The site on this DUF1871 domain-containing protein from Botrimarina mediterranea poses a mixed chemical problem. Its helices set acidic and basic side chains among leucines and tyrosines, beside an N-terminal loop. A binder has to cover the nonpolar patches while accommodating the charges around them.

Target sequence: MRRVTGPQIEMVRPVLNKWDPIGVSQYVADEYDAYIADVVSLLLDGRSRDEIAAYLYRLGTEQIGLSGDQDRCLAAADKLLALDLPTEEY

Starting antibody Fv: VH: QVQLQESGGGLVNLGGSMTLSCVASGFNIEMFTMSWVRQTPEKTLELVAAISRLFDLEYYPDTLKGRVTISRDNAKKTLYLQMSSLNFEDTALYYCARRKPFYPGDSYWGQGTTVTVSS VL: DIELTQSPPSLPVSLGDQVSISCRSSQSDDYDIFRKYRHWYLQKPGQSPKLVIYKISNLASGVPDRFSGSGSGTDFTLKISRVAAEDLGLYFCSQDIFGPETFGSGTKLEIK

This is the structural model for those sequences.
């Protein structure tokens, strides 16, 4: 787990808001903010598509209490992995 | 009810090692970021370590990295802090904490366990 | 790393006084996530810290409405409209971004 930077937050937050398993991102822009630091850490640690999707799936089912949607989680993982996150070495 | 109870503190020699434990009840500790926060004799609060929900990603301040390890046993609902190469600056009251909530109103701290480093 | 500069370090009061405690974050970025996730704790003598205000201005459960919080830019403030004996103790500001939390240096609220 890592301290996140502003640029990293700005890149990850929209992807989580698009993932939006609750369906509230048009009304609550910060609903998924609690997961940003974890997601940045998973990406910078080089975690796989399947690991990132599993993280999102367990959040939706075990923390939020929704039915699982594996395809939604895999699509979000693909978008997260496509991000060109700036590194902390700056 | 959410409860956190620390143990394992006491006197330890300079350069020694120590393990603190925190037993949690009333929630699934795997689903929460957990942390160790210490309060110095000057009353300053300092984060010592944190462990992320689910994937157990660890955070350590740069000044402590390499001699502190956070871990948890989800089946025993217990959070651990291992410290080595202890110095006088490690003398503090050590709290186990569940992260303030994603949703409003919840921040839980234990009562703390005291570590005293002596020569 | 982020530093929180908290002032004053000590605040001697009489019961019934109106008081204000301030905190400034070294985080200079204008991102709402850094501003929004700032909090206040009270540690009463012999107790662990307890959340008083979260996310700038929201009162934690059981906190009386004489407490309020506000923030602008890098600065955020806790106010008590009429200090009661139960409000005495050590106040800490904090900031987190969903993981590692940073704490201010503390303000001791005590009877003069």
């Amino acid at each position: 787990m890592r301290r996140v930077t502003g640029p990293q937050i700005e890149m990850v937050r929209p992807v989580l808001n698009k993932w939006d398993p609750i369906g509230v991102s048009q009304y609550v822009a910060d609903e998924y903010d609690a997961y940003i630091a974890d997601v940045v850490s998973l990406l910078l640690d080089g975690r796989s598509r399947d690991e990132i999707a599993a993280y999102l799936y367990r959040l939706g089912t075990e923390q939020i209490g929704l039915s699982g949607d594996q395809d939604r989680c895999l699509a979000a993982a693909d978008k997260l992995l496509a991000l060109d996150l700036p590194t902390e070495e700056y | 009810q959410v409860q956190l109870q620390e143990s394992g503190g006491g006197l330890v020699n300079l350069g020694g090692s120590m393990t603190l434990s925190c037993v949690a009840s009333g929630f699934n500790i795997e689903m929460f970021t957990m942390s160790w926060v210490r309060q110095t004799p000057e009353k300053t609060l300092e984060l010592v370590a944190a462990i992320s929900r689910l994937f157990d990603l660890e955070y350590y301040p740069d000044t402590l990295k390499g001699r502190v390890t956070i871990s948890r046993d989800n089946a025993k609902k217990t959070l651990y802090l291992q410290m080595s190469s202890l110095n006088f600056e490690d003398t503090a009251l050590y709290y186990c904490a569940r992260r303030k909530p994603f949703y409003p109103g919840d921040s839980y701290w234990g009562q703390g366990t005291t570590v005293t480093v002596s020569s | 790393d982020i530093e929180l500069t908290q002032s004053p370090p000590s605040l001697p009061v009489s019961l019934g006084d109106q008081v204000s405690i301030s905190c400034r974050s070294s985080q200079s970025d204008d991102y709402d996530i850094f501003r929004k996730y700032r909090h206040w704790y009270l540690q009463k003598p012999g107790q662990s810290p307890k959340l008083v205000i979260y996310k700038i201005s929201n009162l934690a459960s059981g906190v009386p409405d004489r407490f309020s919080g506000s923030g602008s830019g890098t600065d955020f403030t806790l106010k008590i409209s009429r200090v009661a004996a139960e409000d005495l103790g050590l106040y800490f500001c904090s900031q987190d971004i969903f993981g590692p939390e940073t704490f201010g240096s503390g303000t001791k609220l005590e009877i003069k």

All structures and effects on binding described here come from computation, not measurement. Antibody residues are marked HC (heavy chain) or LC (light chain) and numbered sequentially along each chain; unmarked residues are the target's. The parent is the best design so far.

## Design 1

HC S52 lies against target M1, as does HC Y59, which also hydrogen-bonds to R3. What does HC S52K/Y59V do?

Computed binding drops sharply, and the parent stays. No reliable complex emerges. Lysine may fit poorly beside the nonpolar M1, and valine cannot supply the tyrosine's hydrogen bond.

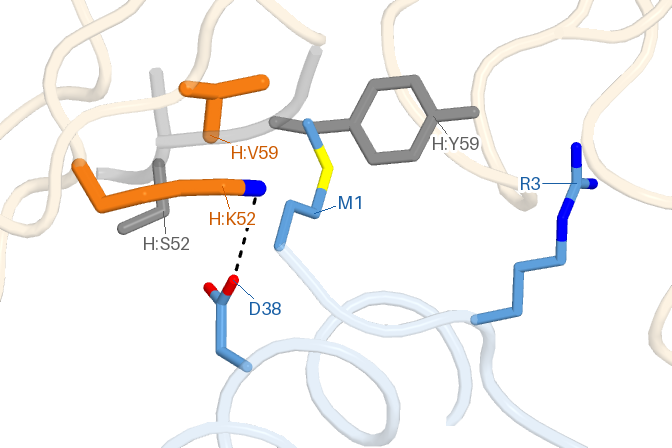
HC S52K/Y59V near M1, R3 and D38, with old side chains gray, new ones orange and target residues blue. Each close-up shows one of several predicted models, with close polar atoms joined by dashes; only those that persist from model to model count as bonds in the text.

## Design 2

HC L54 touches target Y55 and R58, while HC F55 meets L42, R47, E51 and Y55. How does HC L54K/F55E fare?

It ranks far lower and is dropped. Its placement is uncertain, but the new charges probably cover L42 and Y55 poorly, and each could meet a like charge, R58 or E51.

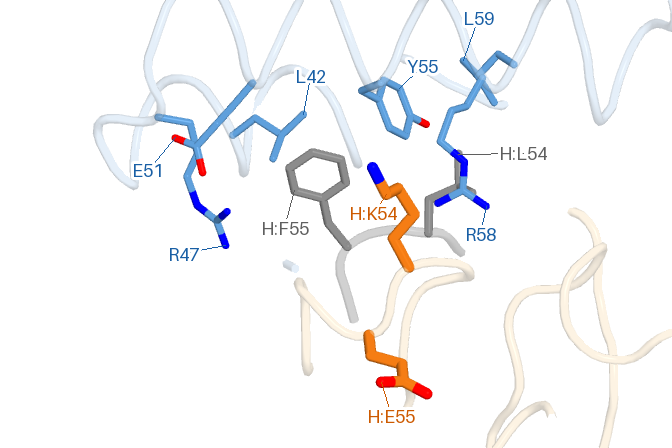
HC L54K/F55E overlaid on the parent's pose, near L42, E51, Y55 and R58.

## Design 3

HC S52 contacts only M1, and HC P104 has no consistent partner. What follows from HC S52M/P104H?

The modelled interface improves, making this the parent. HC M52 reaches M1, D38 and L42, and LC I97 gains contact with D33. The flexible methionine plausibly fills space that serine leaves open. HC H104 has no consistent partner either, though it could act indirectly.

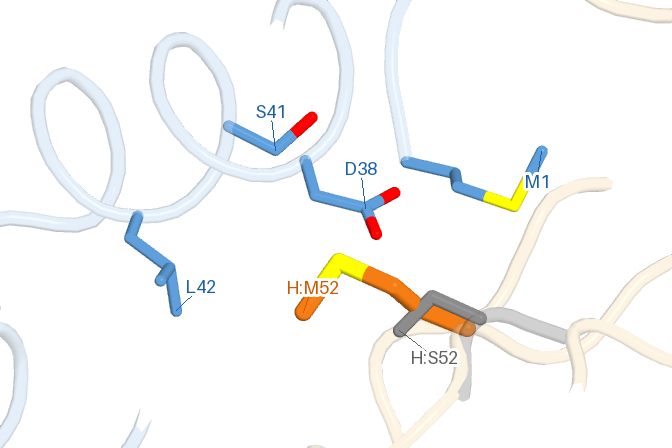
HC S52M with M1, D38, S41 and L42.

## Design 4

HC F32 grazes Q63, and HC L57 now rests against S41, L42 and D45. Where does HC F32Y/L57A rank?

Far below the parent, which is kept. The complex cannot be modelled with confidence. Alanine probably uncovers L42, although the added tyrosine hydroxyl may also matter.

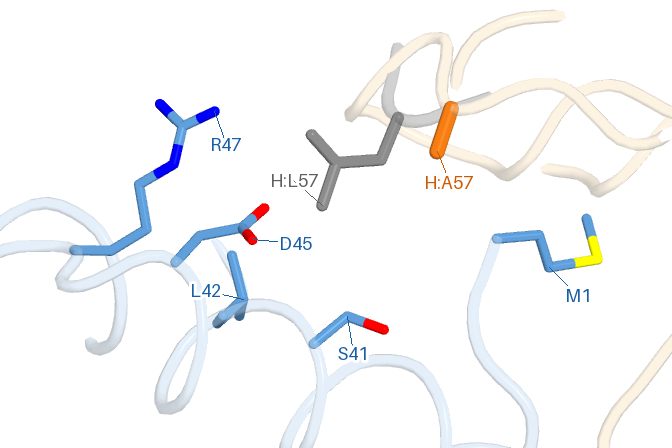
HC L57A with M1, S41, L42 and D45.

## Design 5

HC N28 makes no lasting target contact, and HC I51 only brushes M1. Does HC N28F/I51D make a difference?

Yes: it is predicted to bind much more weakly and is discarded. There is no dependable structure to explain why. An aspartate in place of isoleucine might disturb the antibody's own packing beneath CDR-H2.

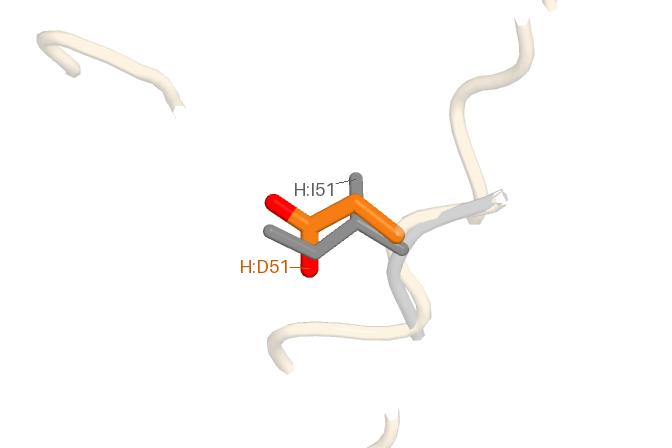
HC I51D overlaid on the parent's pose, with no target residue near enough to draw.

## Design 6

LC F98 forms a backbone hydrogen bond with V4 and touches I9, D33 and I36. What happens when LC F98Y adds a hydroxyl?

Computed binding goes up greatly, and this design becomes the parent. LC Y98 keeps V4 and I9 but leaves D33 and I36. Elsewhere, HC Y59 gains R2 and R3 and HC F102 gains D33, while LC Y31 loses G6 and LC I97 loses D33. The gain belongs to this single edit, but the contacts do not clearly explain it; the antibody may settle differently.

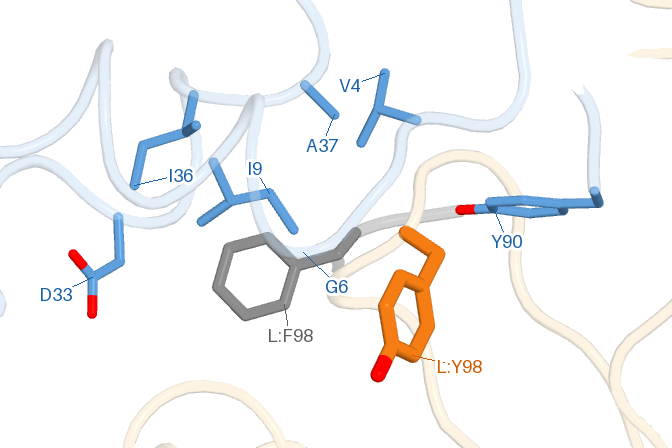
LC F98Y with V4, I9, D33 and I36.

## Design 7

HC F55 now leans on L42, and the backbone of HC E58 hydrogen-bonds to that of M1. What is the effect of HC F55K/E58F?

The modelled interface deteriorates severely, so the parent stands. No binding arrangement is convincing. As in design 2, a charge at HC 55 probably suits L42 badly, though neither design tests that edit alone.

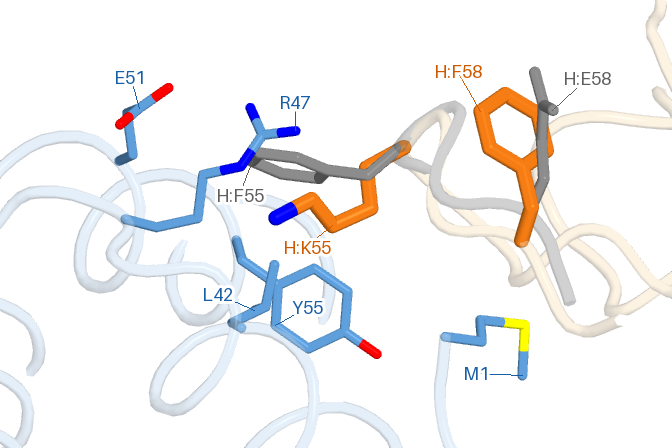
HC F55K/E58F overlaid on the parent's pose, near M1, L42, R47 and Y55.

## Design 8

HC L54 touches Y55, R58 and L59, with a backbone hydrogen bond to R58. LC F34 covers G6 and I9. How do HC L54F and LC F34H perform together?

The design ranks higher and takes over as parent. HC F54 loses the backbone bond but extends its reach to E62 and Q63, and HC M52 gains Y55. LC H34 keeps G6 and I9 and hydrogen-bonds to E10, while LC K36 no longer sits near the like-charged R13. Broader packing, better polar pairing or both could be responsible.

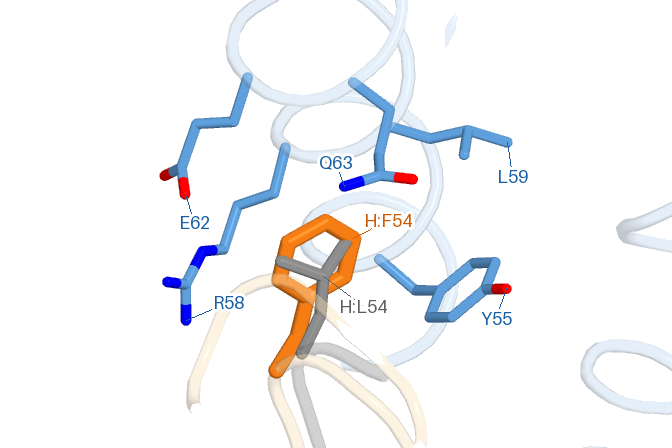
HC L54F with Y55, R58, L59, E62 and Q63.

## Design 9

HC T33 sits against M1, which HC A50 scarcely reaches. What comes of enlarging both with HC T33I/A50L?

Computed binding falls steeply, and neither edit is kept. HC L50 now contacts M1, but HC I33 only skims M1 and D38. Farther away, HC F54 loses E62, and LC H34 loses I9 and its bond to E10. Crowding around M1 may displace the target.

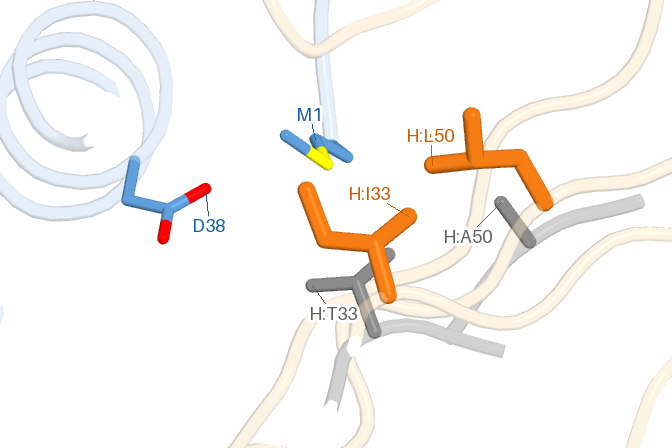
HC T33I/A50L with M1 and D38.

## Design 10

HC F54 spans Y55, R58, L59, E62 and Q63, whereas LC I97 lightly brushes V4, I9, D33 and A37. What do HC F54G and LC I97L yield?

This design is predicted to bind more weakly and is set aside. LC L97 settles against I9, but HC G54 retains just a trace of contact with R58. Losing the ring's cover over the helix is the likelier cause.

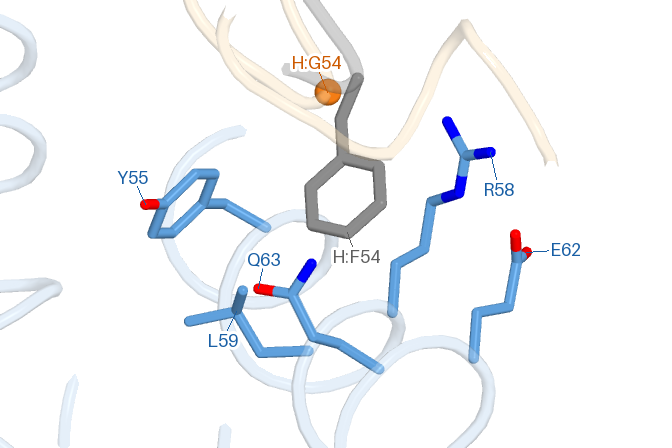
HC F54G with Y55, R58, L59, E62 and Q63.

## Design 11

HC F54 covers that same helix, and HC F102 touches D33 and A34. How does HC F54I/F102H compare?

It ranks about level, and the parent is retained. HC I54 holds Y55, R58 and L59, while HC H102 keeps only A34. Unless the edits offset each other, this suggests that nonpolar bulk at HC 54 matters more than an aromatic ring.

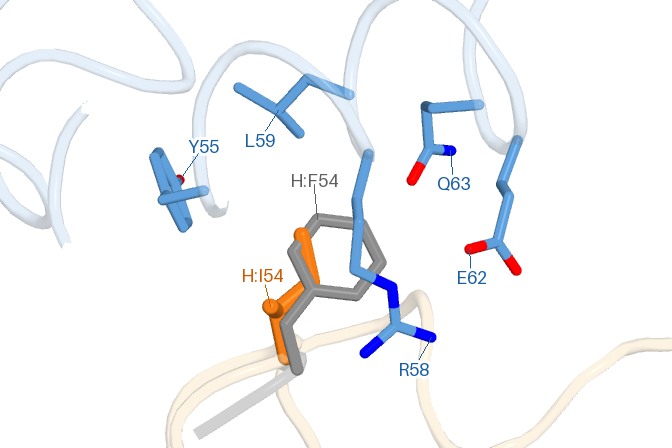
HC F54I with Y55, R58, L59, E62 and Q63.

## Design 12

HC R53 lies against Y35 and Y55, forms a salt bridge with D38 and hydrogen-bonds to Q63. LC H34 touches G6 and I9 and bonds to E10. What results from HC R53K with LC H34F?

Computed binding goes down, leaving the parent in place. HC K53 preserves everything except the salt bridge, perhaps because lysine lacks arginine's reach and broad charged tip. LC F34 loses E10, and LC K36 again approaches R13. Any of these polar changes could contribute.

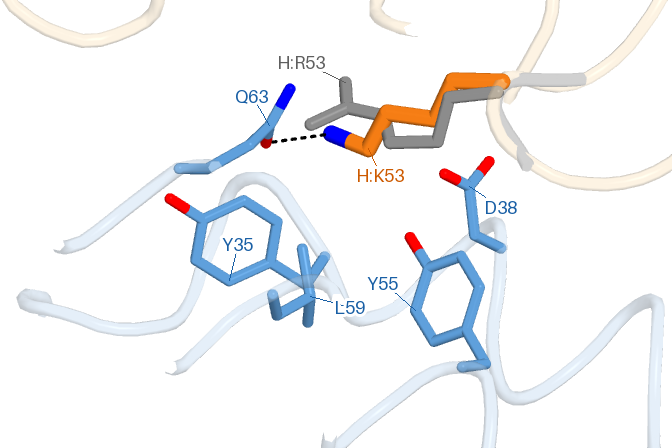
HC R53K with Y35, D38, Y55 and Q63.

## Design 13

The partners of HC F54 include acidic E62, basic R58 and uncharged Y55 and L59. Which way does HC F54R move the prediction?

The design ranks far lower and is not kept. It has no trustworthy bound structure. Arginine probably brings positive charge too near R58 and onto a patch that favors nonpolar cover.

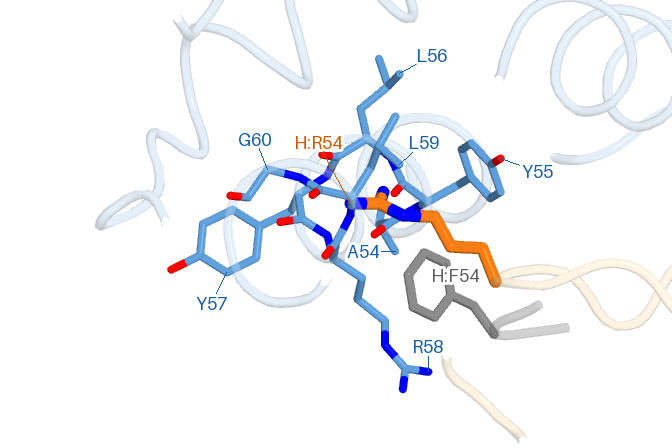
HC F54R overlaid on the parent's pose, near Y55, R58 and L59.

## Design 14

HC M52 contacts M1, D38, L42 and Y55. LC Y98 touches T5 and I9 and bonds to the V4 backbone. What happens with HC M52F and LC Y98S?

The modelled interface deteriorates greatly, and the parent remains. HC F52 keeps only D38. LC S98 still bonds to V4 and rests against it, but gives up T5 and I9, and LC H34 loses its bond to E10. A rigid ring may not fit where methionine bends, and serine may be too small to replace tyrosine.

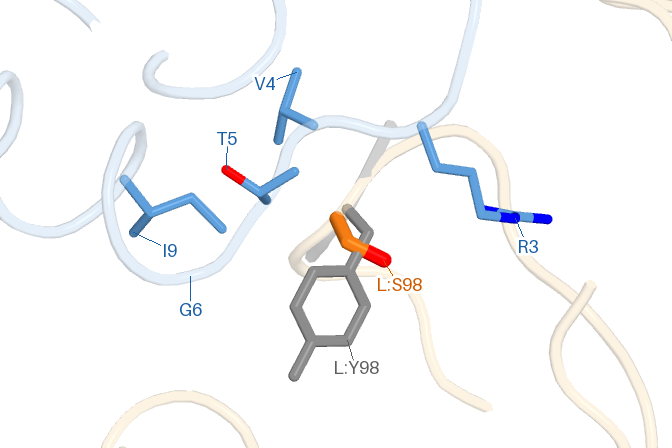
LC Y98S with V4, T5 and I9.

## Design 15

LC I33 rests against R13. What does LC I33Y change?

Computed binding is essentially unchanged, so the edit is not adopted. LC Y33 keeps R13 and adds A29, a contact that apparently brings little net benefit.

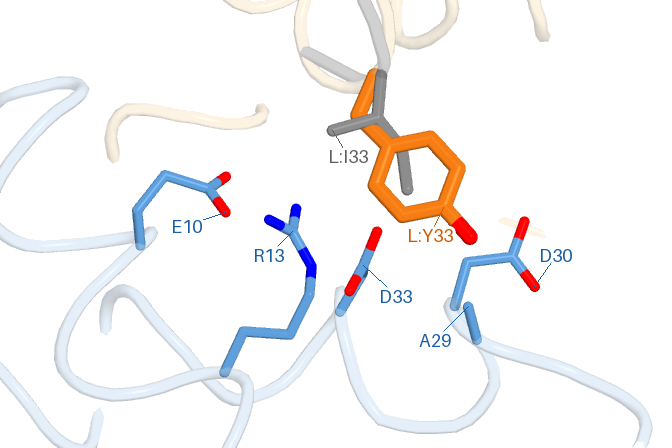
LC I33Y with R13, A29, D30 and D33.

## What this target wants

The best overall is design 8, predicted to bind far more tightly than the start, with a confidently modelled interface. It carries HC S52M/L54F/P104H and LC F34H/F98Y.

Final sequence: VH: QVQLQESGGGLVNLGGSMTLSCVASGFNIEMFTMSWVRQTPEKTLELVAAIMRFFDLEYYPDTLKGRVTISRDNAKKTLYLQMSSLNFEDTALYYCARRKPFYHGDSYWGQGTTVTVSS VL: DIELTQSPPSLPVSLGDQVSISCRSSQSDDYDIHRKYRHWYLQKPGQSPKLVIYKISNLASGVPDRFSGSGSGTDFTLKISRVAAEDLGLYFCSQDIYGPETFGSGTKLEIK

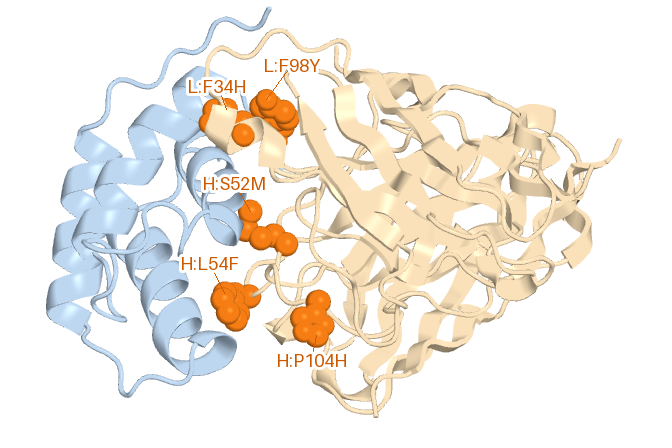
The whole final complex, with the target pale blue, the binder pale orange and side chains that differ from the start as orange spheres.

The predictions favor a largely nonpolar CDR-H2 over target M1, L42, Y55 and L59: flexible methionine at HC 52, phenylalanine or isoleucine at HC 54, phenylalanine at HC 55 and leucine at HC 57. They also favor polar partners for the target's acids, with HC R53 meeting D38 and LC H34 meeting E10. Tyrosine at LC 98, beside V4, T5 and I9, is the clearest single gain; most other preferences are inferred from paired edits.

The predictions argue against charge at HC 54, and probably at HC 51, 52 and 55, despite the target's many charged residues. They also disfavor added bulk at HC 33 and 50 together, a ring at HC 52, and very small residues at HC 54, HC 57 or LC 98.